Interviewer: The target is a putative nucleotidyltransferase from Sphingomonas, paired with a 92-residue minibinder.

Target sequence: MTGSADILLTPAQRDELLKVFGAFVPAVTRVDVFGSRASGSARPGSDVDLVVDGAVDDAVVARIARALDDSYLSIFADVTSYAALSDDSFGRAVRQSARPLFDAEDLRAAPRFIPVDGRSDWYHA

Starting binder: SEEGLSPEEKRENRKKRAKIIAGVIDELYFEASEEDQKFLEAVHDEVIRNVGLLKSKEGVEEFLKIIMRAPGVNERDREIVLRILEESLRRM

Computed backbone of the complex, before any changes:
Amino acid sequence: MTGSADILLTPAQRDELLKVFGAFVPAVTRVDVFGSRASGSARPGSDVDLVVDGAVDDAVVARIARALDDSYLSIFADVTSYAALSDDSFGRAVRQSARPLFDAEDLRAAPRFIPVDGRSDWYHA
Amino acid sequence: SEEGLSPEEKRENRKKRAKIIAGVIDELYFEASEEDQKFLEAVHDEVIRNVGLLKSKEGVEEFLKIIMRAPGVNERDREIVLRILEESLRRM
């Protein structure tokens, strides 16, 4: 691992995440990584902790979680939203550690998400 | 084994097997040389293109052995694929 943008994600993991989150435009406008993968302390098999910005309520978060489960992502992804973060020590730690993964332009340019085995395209909001 | 499973359960199990294999590949990727990283990416792409063949542990083994025998795969590449196979089967 080298380079100044060391979020610990392989190209395949990054591409799969982009495809999934691209299906939630325009509700999702930004995706950030926090926790051990943002700090560089993660092991290769660690979960990825994601926080999303935009017009994102609990229903959208649940649909994102289902889409990630239906993807080829090799690791478990924990998704929350900035709207759901509390002002406690946890929420402050997330805001302090969060590093950008995708901005709105990245998400609009994302390849179309095709679920494993061609399941329903209900993911579009 | 897909014995007694609905079509939906079969698809879910094949997806699970593909994700296990991808997870092993991803773990190796971070320790690998740039040359080996390119090979690992190619194996990952082949796994995703062929999820429908991953019907059992035996199906996984057959698929990865086909990769081992492919033209242009050298002895080091075969050792990498064998490591992927062994660890993937252990997780299944």

What is the site like?

Designer: The binder's first two helices meet a patch of mostly loops, including the target's Leu8 to Gln13, Pro44, and Asp69 to Ser74, with its C-terminal tail nearby. All structures and binding effects here are computed, not measured. Each variant is compared with the baseline, the best design so far.

Interviewer: The binder's Ala22, in helix 1, grazes the target's Ser74. Could A22S tighten the hold?

Designer: No, the predicted hold is looser, and no reliable pose emerges. A polar hydroxyl may suit this spot poorly.

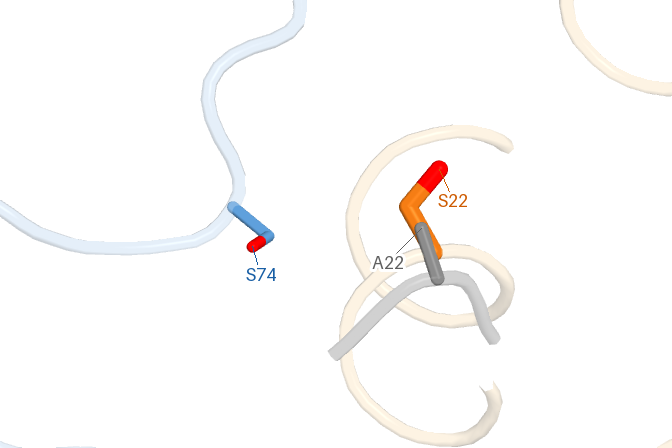
A22S beside Ser74, with the old side chain gray, the new one orange and target residues blue. Throughout, dashed lines are the polar contacts of just the one model drawn; only those that persist from model to model count as bonds in the text.

Interviewer: Ser6 sits in a binder loop without lasting target contact. Is S6T beneficial, detrimental or neutral?

Designer: Neutral, in the prediction. Threonine makes no lasting contact either, which probably explains it. The baseline stays.

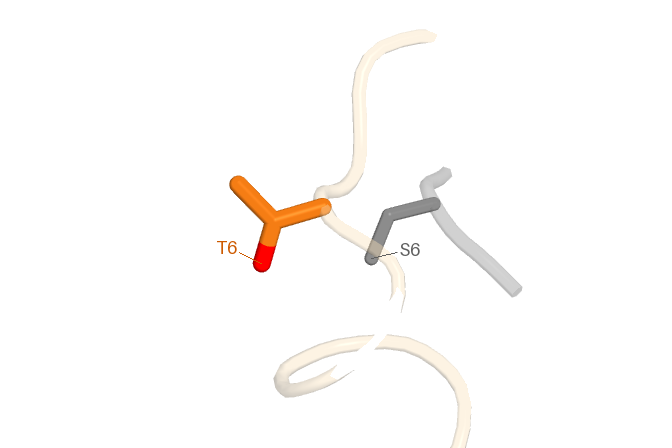
S6T, with no target residue near enough to draw.

Interviewer: Val51, in the binder's helix 2, rests against the target's Tyr72. What does V51W do to binding strength?

Designer: Predicted strength decreases, and the placement becomes uncertain. Tryptophan may be too bulky beside that ring.

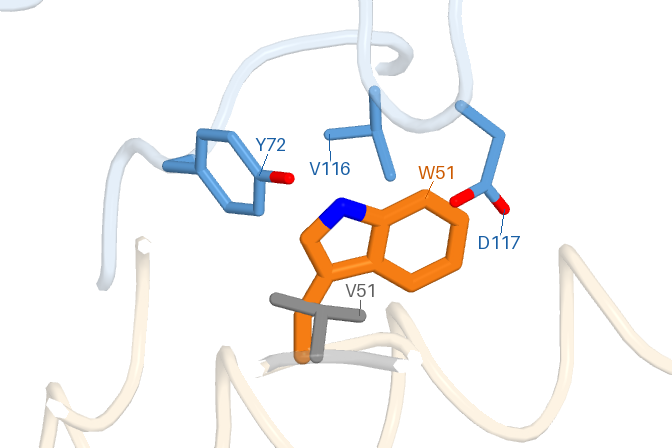
V51W laid onto the earlier pose, near Tyr72, Val116 and Asp117.

Interviewer: Take S6T with R17K in helix 1 and I66K and I67V in helix 3. None of the old residues keeps steady target contact. Should I expect a boost?

Designer: Yes, a boost is predicted, and all four enter the baseline. The binder's Lys66 meets the target's Tyr123, Val67 meets its Trp122, and Glu41 reaches its Pro11. Thr6 and Lys17 stay clear. Engaging the aromatic tail plausibly helps, though no single change can take the credit.

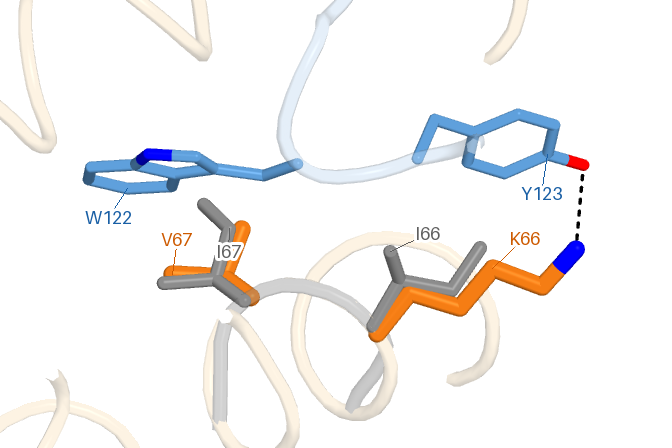
I66K and I67V near Trp122 and Tyr123, with the old binder laid onto the new pose.

Interviewer: The binder's Lys15, in helix 1, hydrogen-bonds to the backbone of the target's Asp70 and leans on Asp70 and Tyr72. How would K15Y affect engagement?

Designer: It greatly weakens modelled engagement, leaving no dependable pose. A flexible, positive side chain probably suits this acidic patch better than a neutral ring.

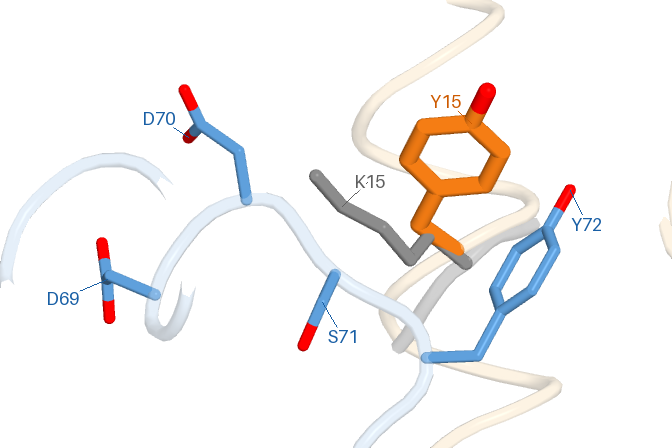
K15Y near Asp69, Asp70, Ser71 and Tyr72.

Interviewer: Tyr29, further along that helix, lies against the target's Thr10 and Pro11. Does Y29K weaken binding?

Designer: Yes, sharply, by prediction, and the pose is uncertain. Aromatic rings pack well on proline, and lysine likely cannot replace that flat face.

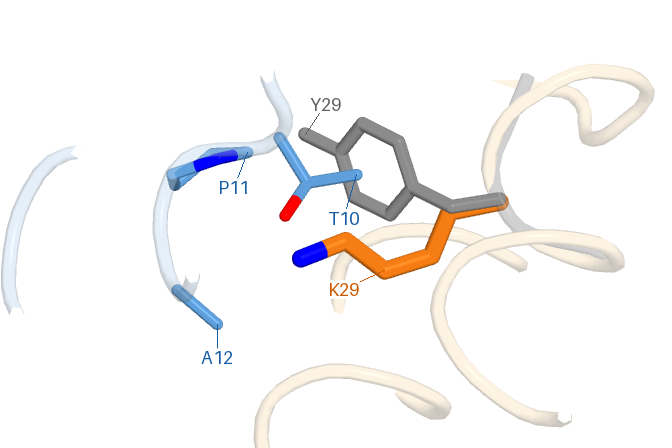
Y29K laid onto the earlier pose, near Thr10, Pro11 and Ala12.

Interviewer: Lys19, in helix 1, touches the target's Tyr72. Could K19I give a tighter hold?

Designer: No, the computed hold loosens. Isoleucine still touches Tyr72, but the pose shifts and the binder's Lys15 loses its backbone bond to the target's Asp70. Greasy contact alone seems insufficient here.

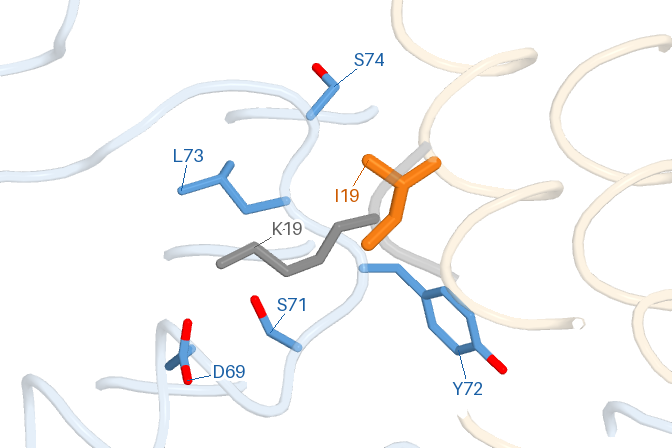
K19I near Asp69, Tyr72, Leu73 and Ser74.

Interviewer: Phe30, in helix 1, packs against the target's Leu8, Leu9, Thr10 and Pro44. How would you label F30M?

Designer: Strongly beneficial in the model, so it joins the baseline. Methionine keeps Leu8 and Thr10 as the pose shifts. The binder's Arg11 and Arg14 gain backbone hydrogen bonds to the target's Val116 and Gly118, respectively. There are costs: Lys15 gives up its Asp70 backbone bond and Tyr72 contact, Glu41 leaves Pro11, and Glu12 nears the like-charged Asp69. A flexible hydrophobic side chain may let the whole helix settle better.

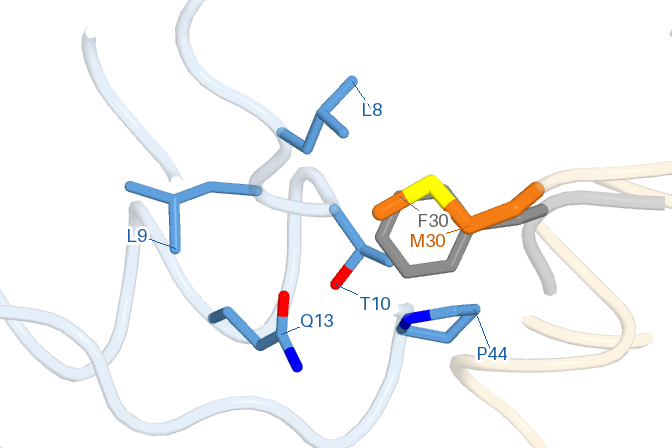
F30M near Leu8, Leu9, Thr10 and Pro44.

Interviewer: Consider R11I, R49Q, L53F and K66E. Arg11, in helix 1, forms a salt bridge with the target's Asp70, bonds to its Val116 backbone and touches Asp117. Arg49 and Leu53, in helix 2, touch its Trp122 and Asp121, respectively, and Lys66 its Tyr123. What is the impact?

Designer: Predicted binding strength falls steeply. Ile11 only brushes the target's Gly118 and Phe53 its Ser120, while Gln49 and Glu66 disengage. Removing positive charge opposite an acidic surface may contribute, but the effects cannot be separated.

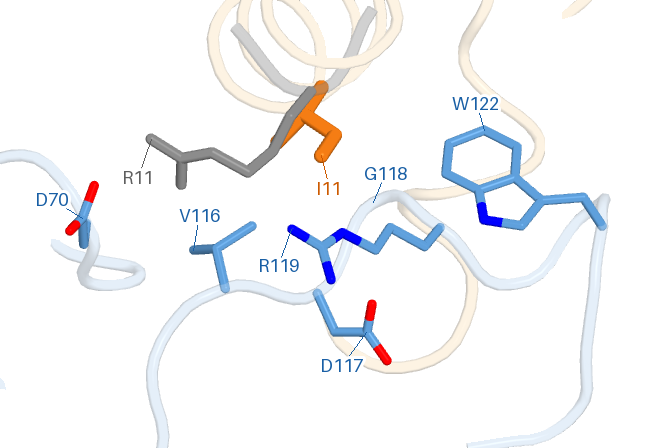
R11I near Asp70, Val116, Asp117 and Gly118.

Interviewer: Ile48, in helix 2, sits against the target's Tyr72. Should I expect I48F to boost binding?

Designer: No, expect a large decline, with no trustworthy pose. As with V51W, an added ring may crowd the tyrosine.

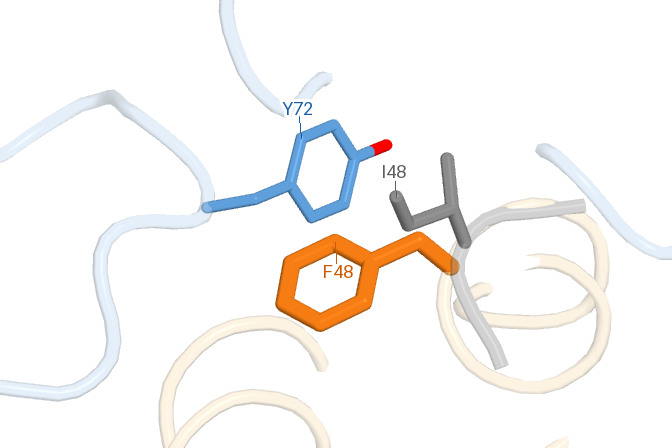
I48F laid onto the earlier pose, beside Tyr72.

Interviewer: What about R11K, K15A, A22I and R49L? Arg11 holds the target's Asp70, Val116 and Asp117, and Lys15 now forms salt bridges with its Asp69 and Asp70. Ala22 skims its Ser74, and Arg49 touches its Trp122. How does engagement change?

Designer: Modelled engagement is much weaker, without a credible pose. Losing the Lys15 salt bridges is a plausible cause, consistent with K15Y, though the other changes may matter too.

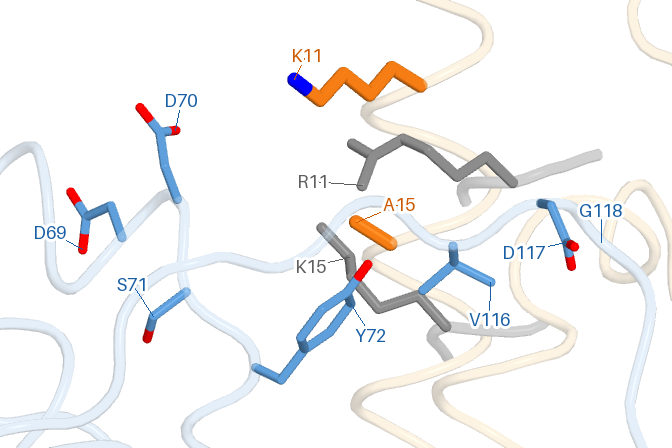
K15A and R11K near Asp69, Asp70 and Val116.

Interviewer: Val67, in helix 3, hydrogen-bonds through its backbone to the target's Tyr123. Does reverting it with V67I weaken binding?

Designer: Yes, predicted binding drops heavily. Ile67 makes no steady contact, the binder's Asn50 and Lys66 also lose Tyr123, and Leu53 loses the target's Asp121. Even a little extra bulk may disturb where the tail rests.

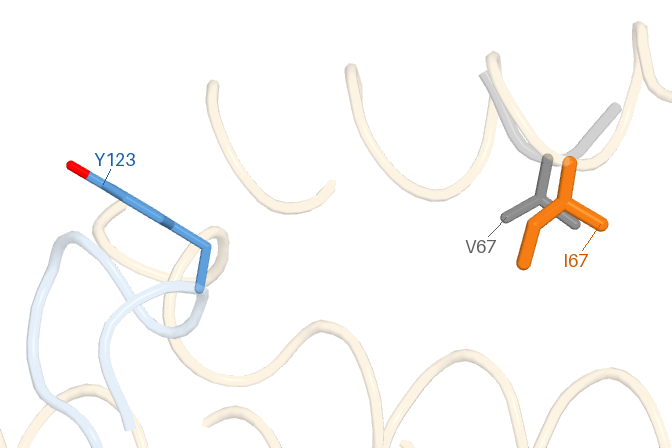
V67I beside Tyr123.

Interviewer: The binder's Lys19 now hydrogen-bonds to the target backbone at Leu68, Asp69, Ser71 and Leu73, and touches the Leu73 residue. Could K19S tighten the hold?

Designer: No, the predicted hold is far looser and the pose unresolved. Lysine's long chain can deliver a charged amine to backbone carbonyls. Serine, like isoleucine, lacks both the reach and the charge.

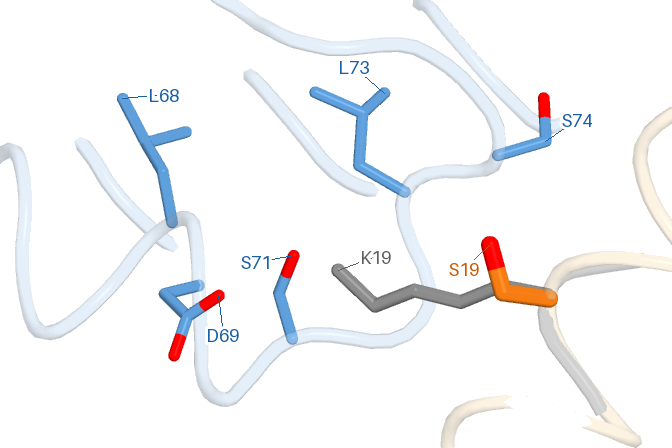
K19S laid onto the earlier pose, near Leu68, Asp69, Ser71 and Leu73.

Interviewer: Ala22 still only grazes the target's Ser74. Which label fits A22L?

Designer: Highly beneficial, as computed, and it is carried forward. Leu22 packs against the target's Tyr72, and the binder's Leu53 gains Trp122, although Val51 leaves Tyr72 and Asp26 loses its hydrogen bond to the target's Gln13. Leucine probably fills a nonpolar gap that alanine and serine cannot span.

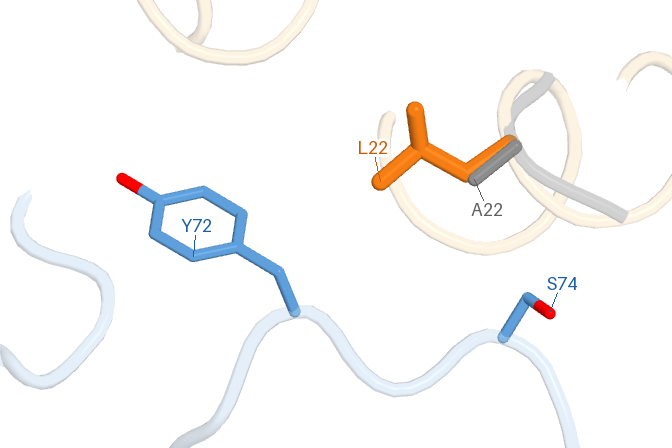
A22L near Tyr72 and Ser74.

Interviewer: Take L22F, N50S, L53V and F63Y. Leu22 contacts the target's Tyr72. In helix 2, Asn50 holds its Tyr123 and His124, and Leu53 its Asp121 through Tyr123. Phe63, in helix 3, also touches Tyr123. What happens to binding strength?

Designer: It decreases greatly in the prediction. Phe22 keeps Tyr72, but Ser50, Val53 and Tyr63 all let go of the tail. New tail contacts from the binder's Arg11 and Arg14 apparently cannot compensate. The shorter side chains at 50 and 53 may fall short, though neither is isolated.

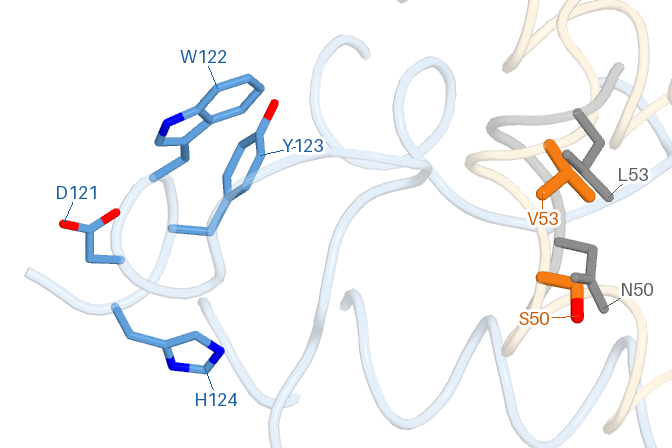
L53V and N50S near Asp121, Trp122, Tyr123 and His124.

Interviewer: Consider G23R, D26E, K55T and G59N. In helix 1, Gly23 brushes the target's Ser74, while Asp26 hydrogen-bonds to its Thr10 and Ser74. Lys55, in a loop, forms a salt bridge with its Asp121. Gly59, in helix 3, has no steady partner. Should I expect a boost?

Designer: No, expect a decline. Arg23 bonds to the target's Gly45 backbone, and Glu26 trades the Thr10 hydrogen bond for one to Gln13. Thr55 and Asn59 make no lasting contact. Losing the salt bridge, along with the binder's Glu46 bond to the target's Tyr123, may outweigh the gains.

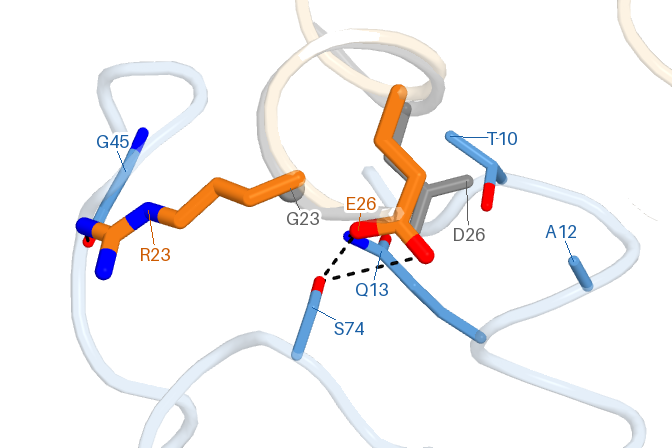
D26E and G23R near Thr10, Gln13, Gly45 and Ser74.

Interviewer: How would K19H, L22I, E46Y and K55G alter engagement? Lys19 grips the target's backbone, Leu22 contacts its Tyr72, Glu46 in helix 2 bonds to its Tyr123, and Lys55 pairs with its Asp121.

Designer: They weaken predicted engagement severely. Of lysine's backbone bonds, His19 retains only the one to Ser71. Ile22 touches the target's Tyr72 and Ser74, Tyr46 meets its Trp122, and Gly55 disengages. The new packing probably cannot repay the lost polar contacts, though the blame is uncertain.

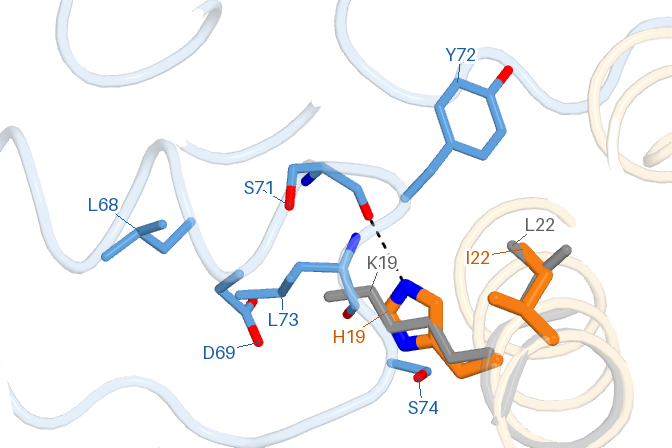
K19H and L22I near Leu68, Ser71, Tyr72 and Ser74.

Interviewer: Do R14E, K19R, N50L and V67I weaken binding? Arg14, in helix 1, bonds to the target backbone at Gly118, Lys19 around Leu68 to Leu73, and Asn50 at His124. Val67 now just brushes the target's Tyr123.

Designer: Yes, greatly, in the model, and no convincing pose remains. Glutamate and leucine side chains cannot normally donate those hydrogen bonds, and V67I is unfavorable alone in an earlier baseline. Arginine at 19 cannot be judged separately.

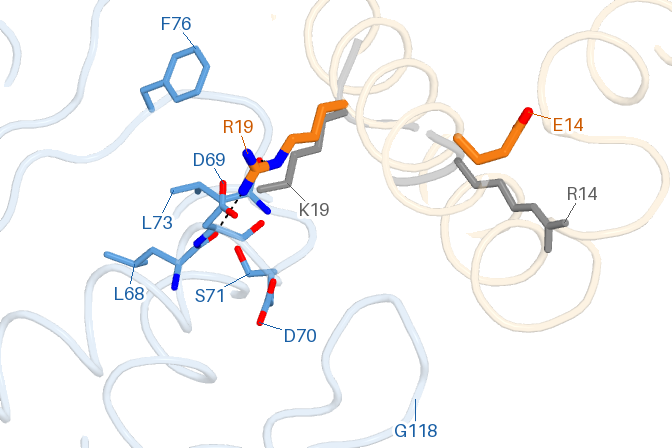
K19R and R14E near Leu68, Asp69, Ser71, Leu73 and Gly118.

Interviewer: Could R14Q, E46S, R49V and N50T tighten the hold? Arg14 bonds to the target's Gly118, Glu46 to its Tyr123, Arg49 to its Ala125, and Asn50 to its His124.

Designer: No, the computed hold is looser. None of the replacements keeps steady contact, though the binder's Val51 regains the target's Tyr72. Together, these residues seem to lack the reach or geometry to hold the tail.

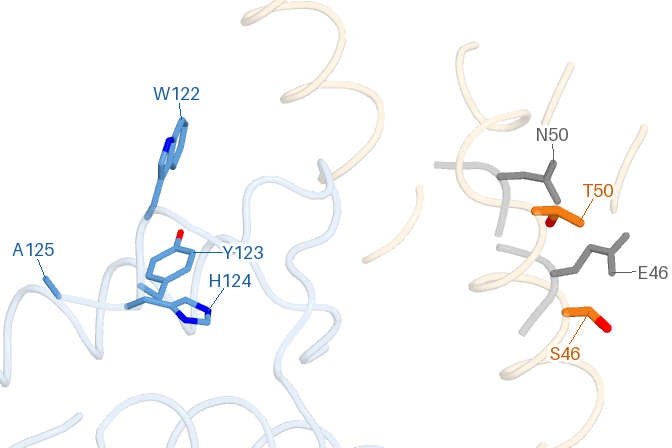
N50T and E46S near Trp122, Tyr123, His124 and Ala125.

Interviewer: Which design comes out best overall?

Designer: The baseline carrying S6T, R17K, A22L, F30M, I66K and I67V. Its predicted binding is far better than the starting design's, with a confidently modelled interface.

Final binder: SEEGLTPEEKRENRKKKAKIILGVIDELYMEASEEDQKFLEAVHDEVIRNVGLLKSKEGVEEFLKKVMRAPGVNERDREIVLRILEESLRRM

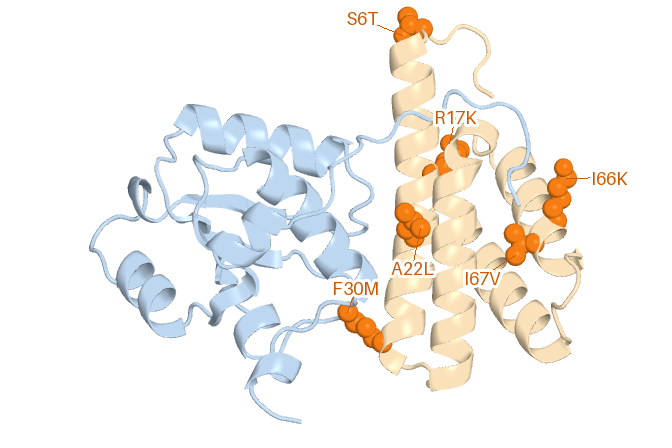
The final complex, with the target pale blue, the binder pale orange and side chains that differ from the start as orange spheres.

Interviewer: What does this target want from a binder?

Designer: The predictions favor positive side chains on helix 1: Lys15 and Arg11 facing the target's Asp69 and Asp70, and Lys19 reaching into the neighboring backbone. They favor aliphatic Leu22 and Ile48 against the target's Tyr72, aromatic Tyr29 on its Pro11, and flexible Met30 by its Leu8 and Pro44, with Asp26 bonding nearby.

For the target's tail, they favor a small Val67 and, on evidence from combined changes only, the binder's Arg14, Glu46, Arg49, Asn50, Leu53, Lys55, Phe63 and Lys66. They argue against large rings at binder positions 48 and 51, serine at 22, isoleucine at 67, replacing Lys15, Lys19 or Tyr29, and shortening the side chains that hold the tail.